# Mutational analysis of a minibinder against a Chloroflexota peroxidase

The target was a peroxidase from Chloroflexota.

Target sequence: MTKRQRALATVAEKLSSTPTRMVEGDWQPLRDLGFDDQACLEVAHIVGLFNYLTRLADGLGLQLDPETLEAAETGIALKRAES

Starting binder sequence: QRVDLGVLFLSSASPPTARILERVFETPDDRRSRDAVAGALVAADGDEEAALRYVRRVYRQVARKLGLSDRWVEAEVSLHRDRLRRAVARLARQ

Predicted complex (target, then binder):
């Protein structure tokens, strides 16, 4: 992973798992890479959106379709975008 | 709960992004954190389509479980499209 990807992953992980423990310094690695306030806000929006979707799926007990299960076992991304 | 939403990201991402996400999913994990990490990385890679496929697959499975229509699925996806587009546009440039 690049420095950019690692910084994003670190912020997203903490913001998702322990959002109440975020401090100003947690954003600094992104700021050092040139993320302005609006870019950091968009990181927070994406984390929140995917937390929302995960809670929806978990709360409803959703099941993976067979195509998605196959991709996960092989690590091969699904090739369709047409659906 | 049997759904692993990180699996949906792996199945939706381009091969270079999928290889990165595989490393993210190898650690012991909070599933919620994994999917949020994957979402941030996909958006920063500029891959709006992978993010939209994740959203659509979640709502397609909701619709399958609750007997809702494909039209309902696309309506729910459309509510998120602008949010995703803004995030991807901002993050891909950083």
């Amino acid at each position: 992973m690049t420095k950019r990807q690692r910084a994003l992953a670190t912020v997203a992980e903490k913001l998702s798992s322990t959002p109440t423990r975020m401090v100003e310094g947690d954003w600094q690695p992104l700021r050092d890479l040139g993320f302005d306030d609006q870019a950091c806000l968009e990181v927070a929006h994406i984390v929140g959106l995917f937390n929302y979707l995960t809670r929806l799926a978990d709360g409803l007990g959703l099941q993976l379709d067979p195509e998605t299960l196959e991709a996960a076992e092989t690590g091969i991304a699904l090739k369709r975008a047409e659906s | 709960q049997r759904v692993d939403l990180g699996v949906l990201f792996l199945s939706s991402a381009s091969p270079p992004t999928a290889r990165i996400l595989e490393r993210v999913f190898e650690t012991p994990d909070d599933r919620r954190s994994r999917d949020a990490v994957a979402g941030a990385l996909v958006a920063a890679d500029g891959d709006e389509e992978a993010a939209l496929r994740y959203v659509r697959r979640v709502y397609r499975q909701v619709a399958r479980k609750l007997g809702l229509s494909d039209r309902w699925v696309e309506a729910e996806v459309s509510l998120h499209r602008d949010r995703l587009r803004r995030a991807v546009a901002r993050l891909a440039r950083q």

All structures were modeled, and every effect on binding is a prediction drawn from them, not a measurement.

## p.Leu5His and p.Ala40Val

In the starting binder, the first reference, Leu5 (helix 1) lay against target Thr54 and Ala57, while Ala40 (helix 3) grazed target Ala12 and Ile46. The variant was favored by the calculation and became the reference. His5 retained only Thr54, whereas Val40 settled against target Leu8, Ala12 and Ile46, plausibly filling hydrophobic space that alanine had left open.

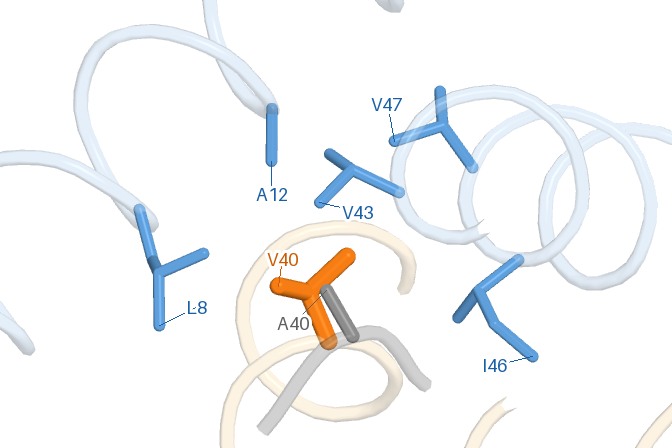
The p.Ala40Val site (old side chain gray, new orange) with target Leu8, Ala12, Val43, Ile46 and Val47 (blue). Dashes in these pictures mark polar contacts in a single prediction; only those that persist from model to model count as bonds in the text.

## p.Glu22Arg, p.Pro28Val and p.Ser33Ala

Binder Glu22 skimmed target Lys79, loop residue Pro28 had no stable partner, and Ser33 touched target Glu13 and hydrogen-bonded to Ser17. The combination was predicted to be beneficial and was carried forward. Val28 and Ala33 both contacted Glu13, while Arg22 had no lasting contact. Binder Asp29 no longer sat close to Glu13, so relief of charge repulsion may have contributed.

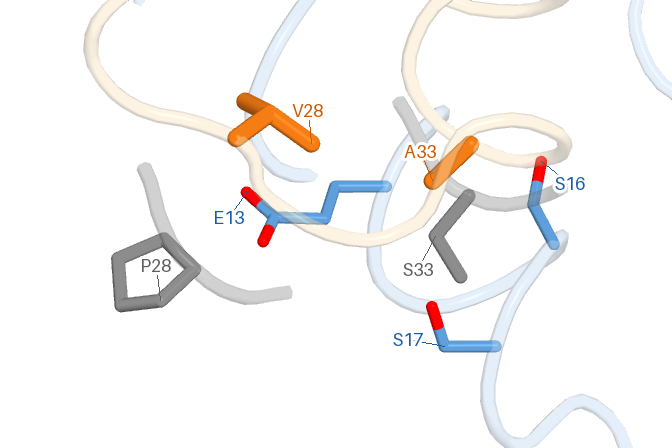
Mutations p.Ser33Ala and p.Pro28Val with target Glu13, Ser16 and Ser17.

## p.Arg31Glu and p.His80Tyr

Binder Arg31 formed a salt bridge with target Asp58, and His80 (helix 5) rested on target Leu49 and Tyr52. Predicted binding was essentially unchanged, so the reference stood. Glu31 lost the bridge, and Tyr80 exchanged Tyr52 for Leu53. The bridge appeared dispensable, unless the tyrosine compensated for it.

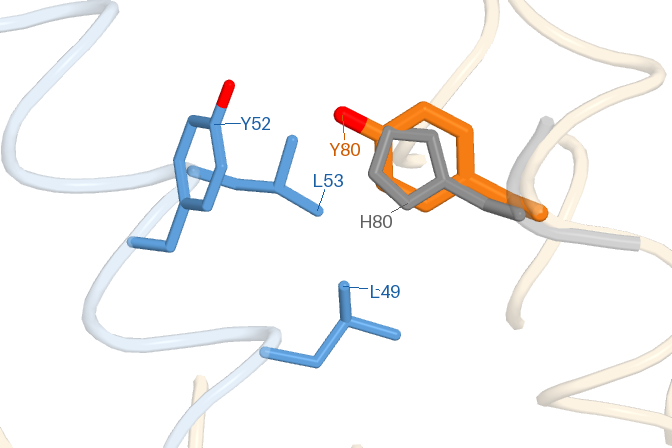
Mutation p.His80Tyr with target Leu49, Tyr52 and Leu53.

## p.Asp35Gln, p.Val40Trp and p.Gln61Arg

Binder Asp35 hydrogen-bonded to target Thr54, and Val40 contacted target Leu8, Ala12, Val43 and Ile46. Gln61 (helix 4) lay along the target's Leu62–Asp65 loop. This variant was strongly disfavored by the calculation. Gln35 lost the hydrogen bond, Trp40 lost Ala12, and Arg61 kept only Leu62 and a bond to the Gln63 backbone. Tryptophan may have been too bulky for a site that accommodated valine, although any of the mutations could have contributed.

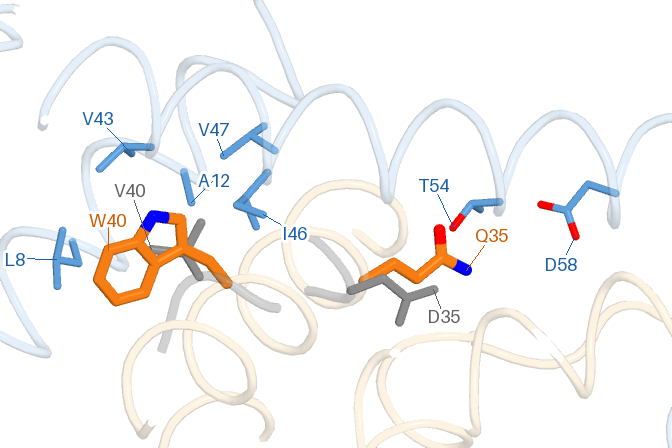
Mutations p.Val40Trp and p.Asp35Gln with target Leu8, Ala12, Val43, Ile46 and Thr54.

## p.Arg2Glu, p.Ala44Leu and p.Gln61Met

Binder Arg2 had no persistent contact, Ala44 brushed target Arg4 and Leu8, and Gln61 hydrogen-bonded to the backbone of target Gln63. The result was a poorer predicted binder and was discarded. Glu2 lay marginally against target Asp58, and Leu44 reached target Leu8, Val43 and Ile46. Met61, lacking a polar side chain, could not keep the hydrogen bond, a loss that may have outweighed the added packing.

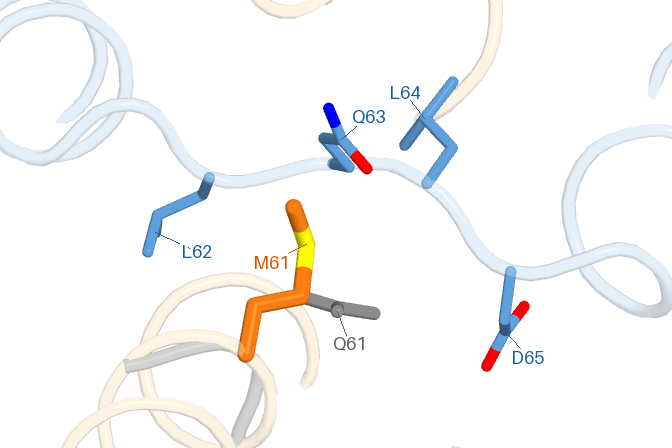
Mutation p.Gln61Met with target Leu62, Gln63, Leu64 and Asp65.

## p.Lys65Ala and p.Arg86Gln

Binder Lys65 hydrogen-bonded to the backbone of target Leu60 and leaned on Leu62, whereas Arg86 only grazed target Glu42. The pair was predicted to be deleterious and was not kept. Neither replacement held a target contact. Truncating the lysine was the likelier cause, since alanine offers neither its reach nor its amino group.

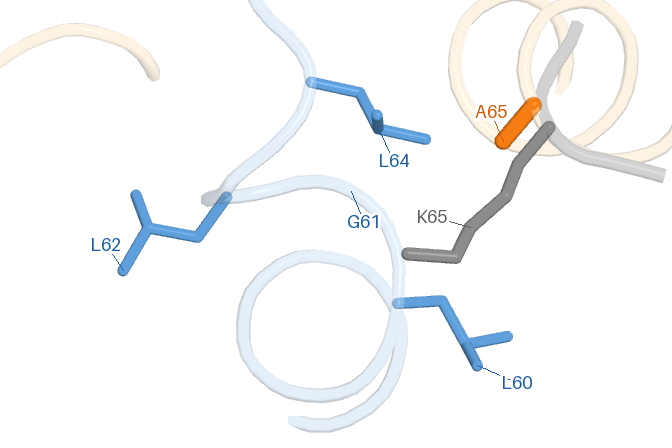
Mutation p.Lys65Ala with target Leu60, Gly61, Leu62 and Leu64.

## p.Gln61Glu and p.Leu91Tyr

Binder Gln61 engaged the target's Gln63 backbone. Leu91 (helix 5) nestled against target Phe35, Glu42 and Val43, its backbone bonded to target Arg4. The calculation strongly disfavored the variant. Glu61 lost its hydrogen bond and its contact with target Asp65, while Tyr91 lost Glu42. A carboxylate cannot donate a hydrogen bond as an amide does, and the aromatic ring may have fitted the leucine site poorly.

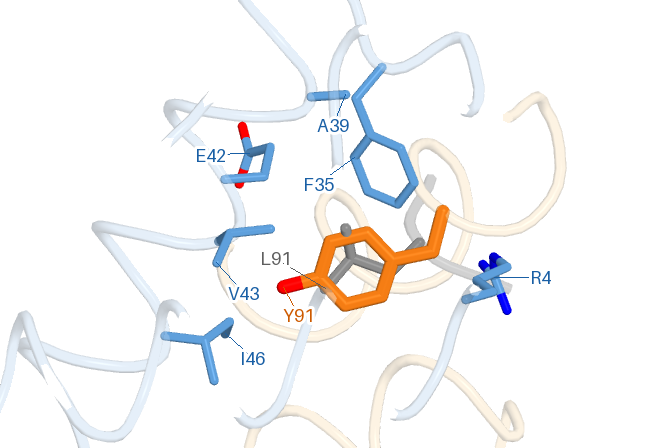
Mutation p.Leu91Tyr with target Arg4, Phe35, Glu42 and Val43.

## p.Gln1Met and p.Phe9Tyr

Neither Gln1 nor Phe9 of the binder touched the target consistently in the reference. The mutations were predicted to be neutral and were not retained. Met1 and Tyr9 were likewise unengaged, which probably explained the lack of effect.

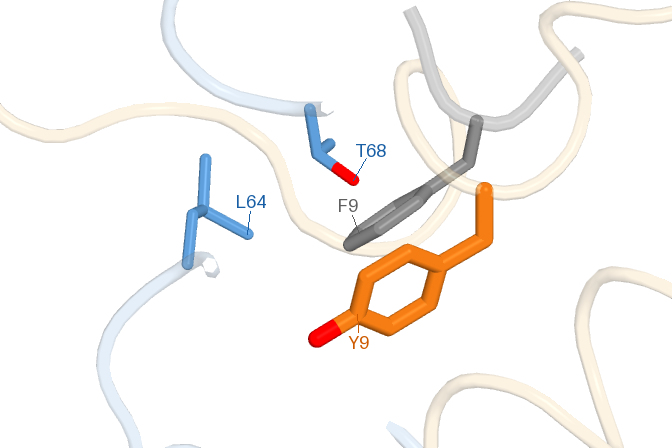
Mutation p.Phe9Tyr with target Leu64 and Thr68.

## p.Ala36Val and p.Arg83Tyr

Binder Ala36 sat against target Val47, and Arg83 formed a salt bridge with target Glu42 and a hydrogen bond with His45. This was a much poorer predicted binder. Val36 added contacts with target Ser16, Phe50 and Asn51, but nearby binder Arg32 and Asp35 lost target Thr54, suggesting crowding. Tyr83 hydrogen-bonded to Glu42 without the charge pairing, another possible cost.

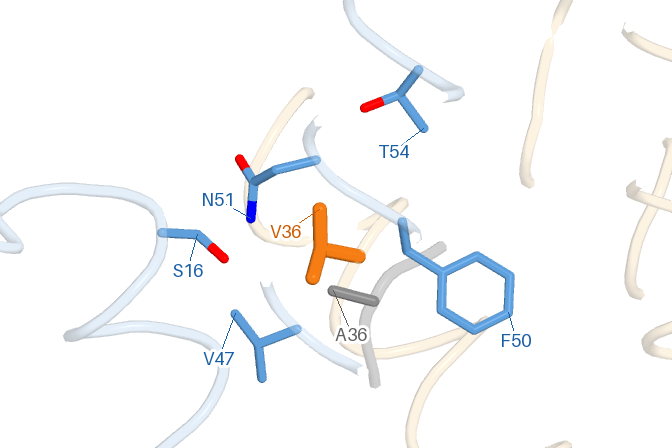
Mutation p.Ala36Val with target Ser16, Val47, Phe50, Asn51 and Thr54.

## p.Glu26Ile and p.Val58Ser

Binder Glu26 had no regular partner, and Val58 (helix 4) contacted target Leu53. The calculation showed no clear preference, and the reference remained. Ile26 stayed unengaged and Ser58 only skimmed Leu53, implying that this hydrophobic contact contributed little.

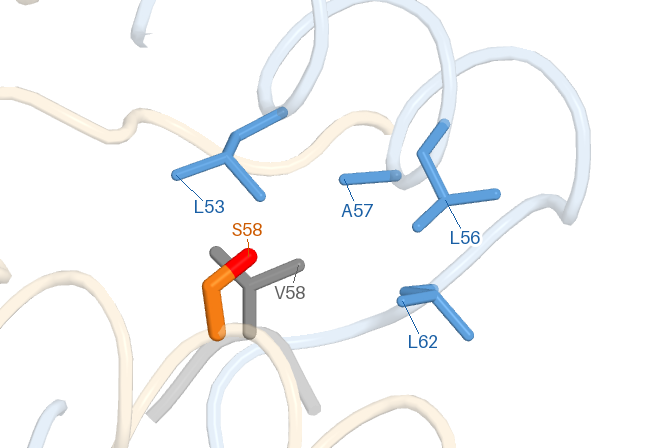
Mutation p.Val58Ser with target Leu53, Leu56, Ala57 and Leu62.

## p.Arg31Glu and p.Leu91Arg

Binder Arg31 paired with target Asp58, and Leu91 occupied the patch formed by target Phe35, Glu42 and Val43. The variant was predicted to be strongly deleterious. Glu31 again lost the bridge, while Arg91 left Glu42 and Val43 and brought positive charge close to target Arg4. Because p.Arg31Glu had earlier appeared in a neutral variant, repulsion and lost packing at position 91 were the probable causes.

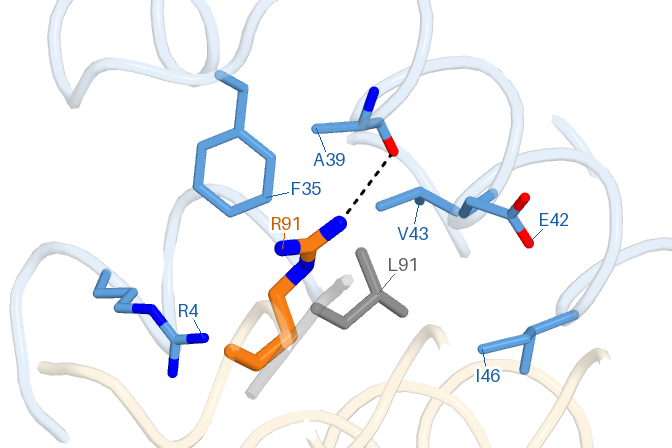
Mutation p.Leu91Arg with target Arg4, Phe35, Glu42 and Val43.

## p.His5Leu and p.Ala51Leu

In the reference, binder His5 just reached target Leu64, and Ala51 (helix 4) just reached target Phe50. A better predicted binder resulted and became the reference. The restored Leu5 contacted target Ala57 and Leu64, and Leu51 lay against Phe50. Both plausibly covered more nonpolar surface. The reversion also hinted that Val40, rather than His5, had driven the first variant's gain.

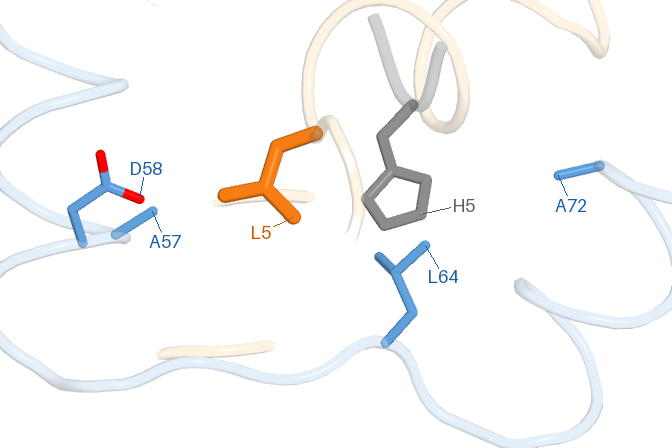
Mutation p.His5Leu with target Ala57, Asp58, Leu64 and Ala72.

## p.Asp35Glu and p.Ala92Ile

Binder Asp35 hydrogen-bonded to target Thr54, and Ala92 lightly touched target Arg4. The predicted effect was neutral, and neither mutation was adopted. The longer Glu35 lost the bond, and Ile92 remained marginal. The Thr54 bond therefore seemed nonessential, although contacts gained elsewhere may have offset its loss.

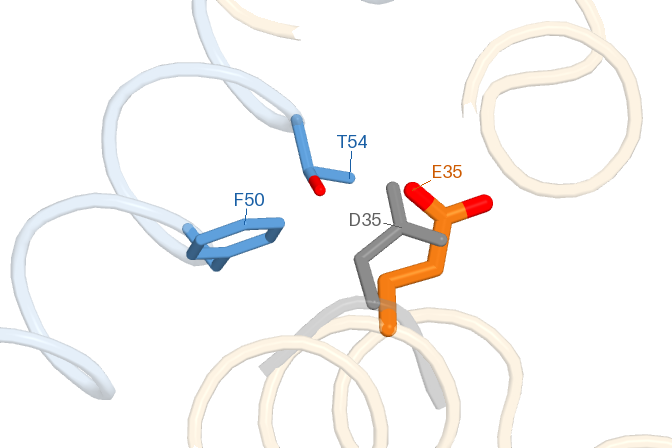
Mutation p.Asp35Glu with target Phe50 and Thr54.

## p.Leu41Asn and p.Ala44Tyr

Binder Leu41 (helix 3) rested on target Gln5 and Leu8, and Ala44 grazed target Arg4 and Leu8. These mutations were heavily disfavored by the calculation. Asn41 kept only a faint contact with Gln5. Tyr44 pressed against Arg4 and Leu8, while binder Leu91 lost its backbone bond to Arg4. Lost hydrophobic contact, added bulk or both could have been responsible.

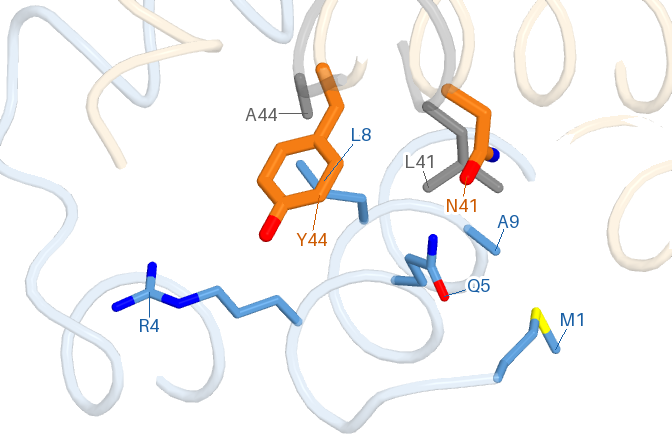
Mutations p.Ala44Tyr and p.Leu41Asn with target Arg4, Gln5 and Leu8.

## p.Ser11Tyr and p.Ala13Glu

Binder Ser11 brushed target Lys79, and loop residue Ala13 had no stable contact. The variant was neither favored nor disfavored by the calculation and was set aside. Tyr11 skimmed target Ala71, Ala77 and Leu78, and Glu13 formed a salt bridge with target Arg80. That gain may have been canceled by loss of the bridge between binder Arg64 and target Asp65.

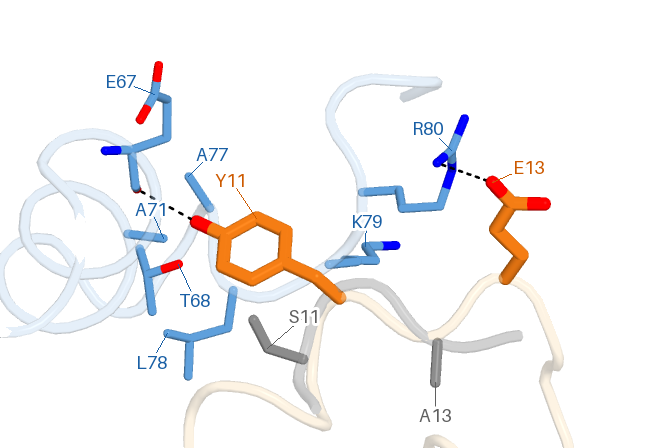
Mutations p.Ser11Tyr and p.Ala13Glu, with the old binder overlaid on the new pose, beside target Ala71, Ala77, Leu78, Lys79 and Arg80.

## p.Arg31Ser, p.Ala36Glu and p.Leu91Gly

Binder Arg31 paired with target Asp58, Ala36 touched target Val47, and Leu91 contacted target Phe35, Ala39, Glu42 and Val43. The combination was predicted to be severely deleterious. Ser31 lost the bridge, and Gly91 kept only its backbone bond to target Arg4. Glu36 gained contacts, including hydrogen bonds to target Asn51. Emptying the leucine site was a likely cause, though a charge beside Val47 and Phe50 may also have been costly.

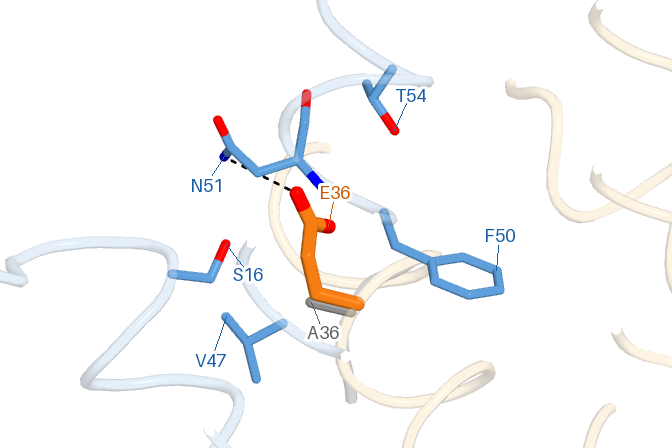
Mutation p.Ala36Glu with target Ser16, Val47, Phe50 and Asn51.

## p.Phe9Leu, p.Tyr54Thr and p.Tyr59Phe

Binder Phe9 was unengaged, Tyr54 lay on target Phe50 and Leu53, and Tyr59 contacted target Leu53 and Leu56 while hydrogen-bonding to Tyr52. The calculation favored this variant, which became the reference. Phe59 kept both leucine contacts without the hydrogen bond, and Thr54 only grazed Phe50, which binder Leu9 and Leu5 now contacted. Removing the large ring at position 54 may have let helix 1 approach, but no mutation was tested alone.

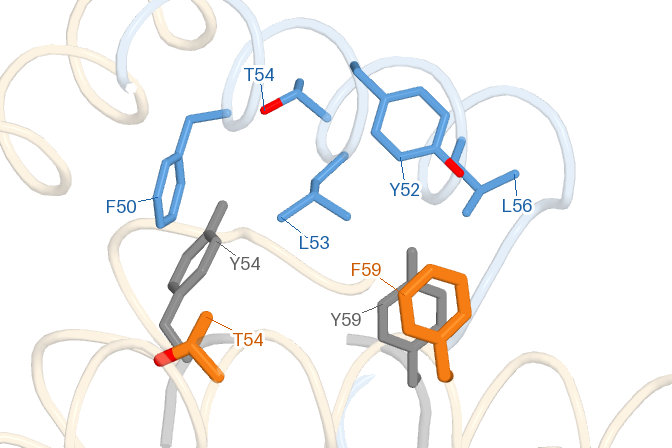
Mutations p.Tyr59Phe and p.Tyr54Thr with target Phe50, Tyr52, Leu53 and Leu56.

## p.Arg86His and p.Leu91Ile

Binder Arg86 skimmed target Glu42, and Leu91 lay against target Phe35, Ala39, Glu42 and Val43. Predicted binding was comparable to that of the reference, which was kept. His86 made no lasting contact, while Ile91 retained Glu42, Val43 and the backbone bond to target Arg4. A similarly sized aliphatic residue apparently sufficed, even without Phe35 and Ala39.

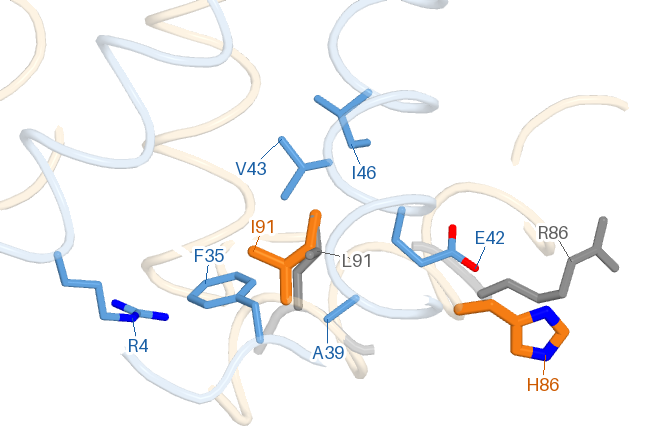
Mutations p.Leu91Ile and p.Arg86His with target Arg4, Phe35, Ala39, Glu42 and Val43.

## p.Ala13Val and p.Val62Ile

Binder Ala13 had no steady partner, and Val62 (helix 4) contacted target Leu60 and Leu62. The pair was predicted to be neutral and was not carried forward. Val13 stayed unengaged and Ile62 touched the same leucines, so the extra carbon atoms seemingly added little.

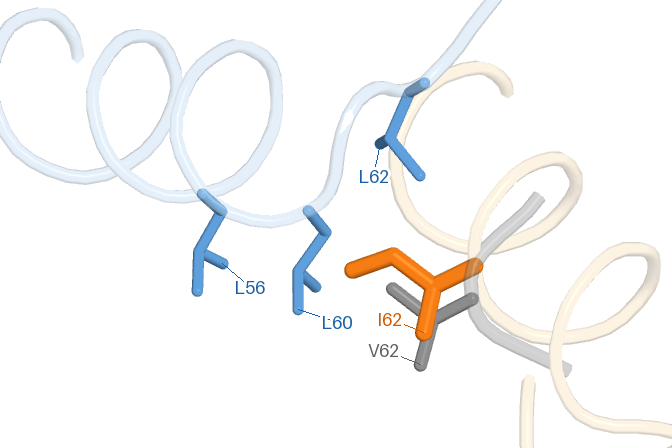
Mutation p.Val62Ile with target Leu56, Leu60 and Leu62.

## Final design and target preferences

The best design carried p.Phe9Leu, p.Glu22Arg, p.Pro28Val, p.Ser33Ala, p.Ala40Val, p.Ala51Leu, p.Tyr54Thr and p.Tyr59Phe. It was a far better predicted binder than the starting design, with a confidently modeled interface.

Final binder sequence: QRVDLGVLLLSSASPPTARILRRVFETVDDRRARDAVAGVLVAADGDEEALLRTVRRVFRQVARKLGLSDRWVEAEVSLHRDRLRRAVARLARQ

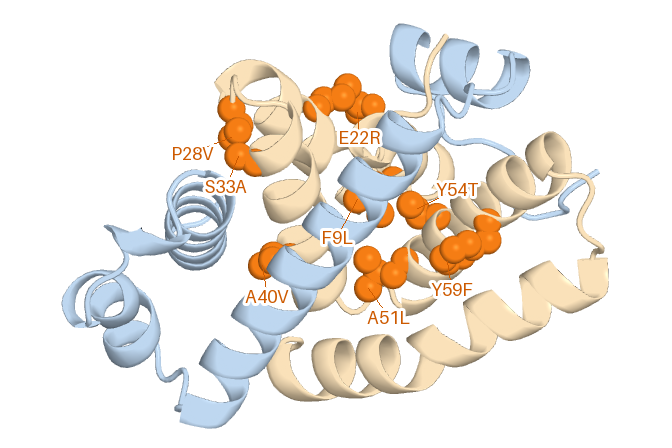
The final complex, with the target pale blue, the binder pale orange and side chains that differ from the start as orange spheres.

The predictions favored moderately sized hydrophobic side chains on the target's nonpolar helical surfaces. Binder Val40 and Leu41 covered the area around target Leu8, while Leu5, Leu9 and Leu51 gathered around target Phe50. Binder Phe59 and Val62 covered target Leu53, Leu56, Leu60 and Leu62. At binder position 91, leucine or isoleucine suited the site at target Glu42 and Val43, whereas variants with tyrosine, arginine or glycine were strongly disfavored.

Among the binder's polar residues, the calculations favored keeping Gln61 along the target loop, Lys65 at the target's Leu60 backbone and Arg83 opposite target Glu42. The Arg31 salt bridge and Asp35 hydrogen bond appeared more expendable.

Because mutations were always combined, individual assignments remained inferences. With that caveat, the predictions argued against enlarging binder Ala36 or Ala44, placing tryptophan at position 40, making position 41 polar or bringing positive charge near target Arg4, even where the new side chain added contacts.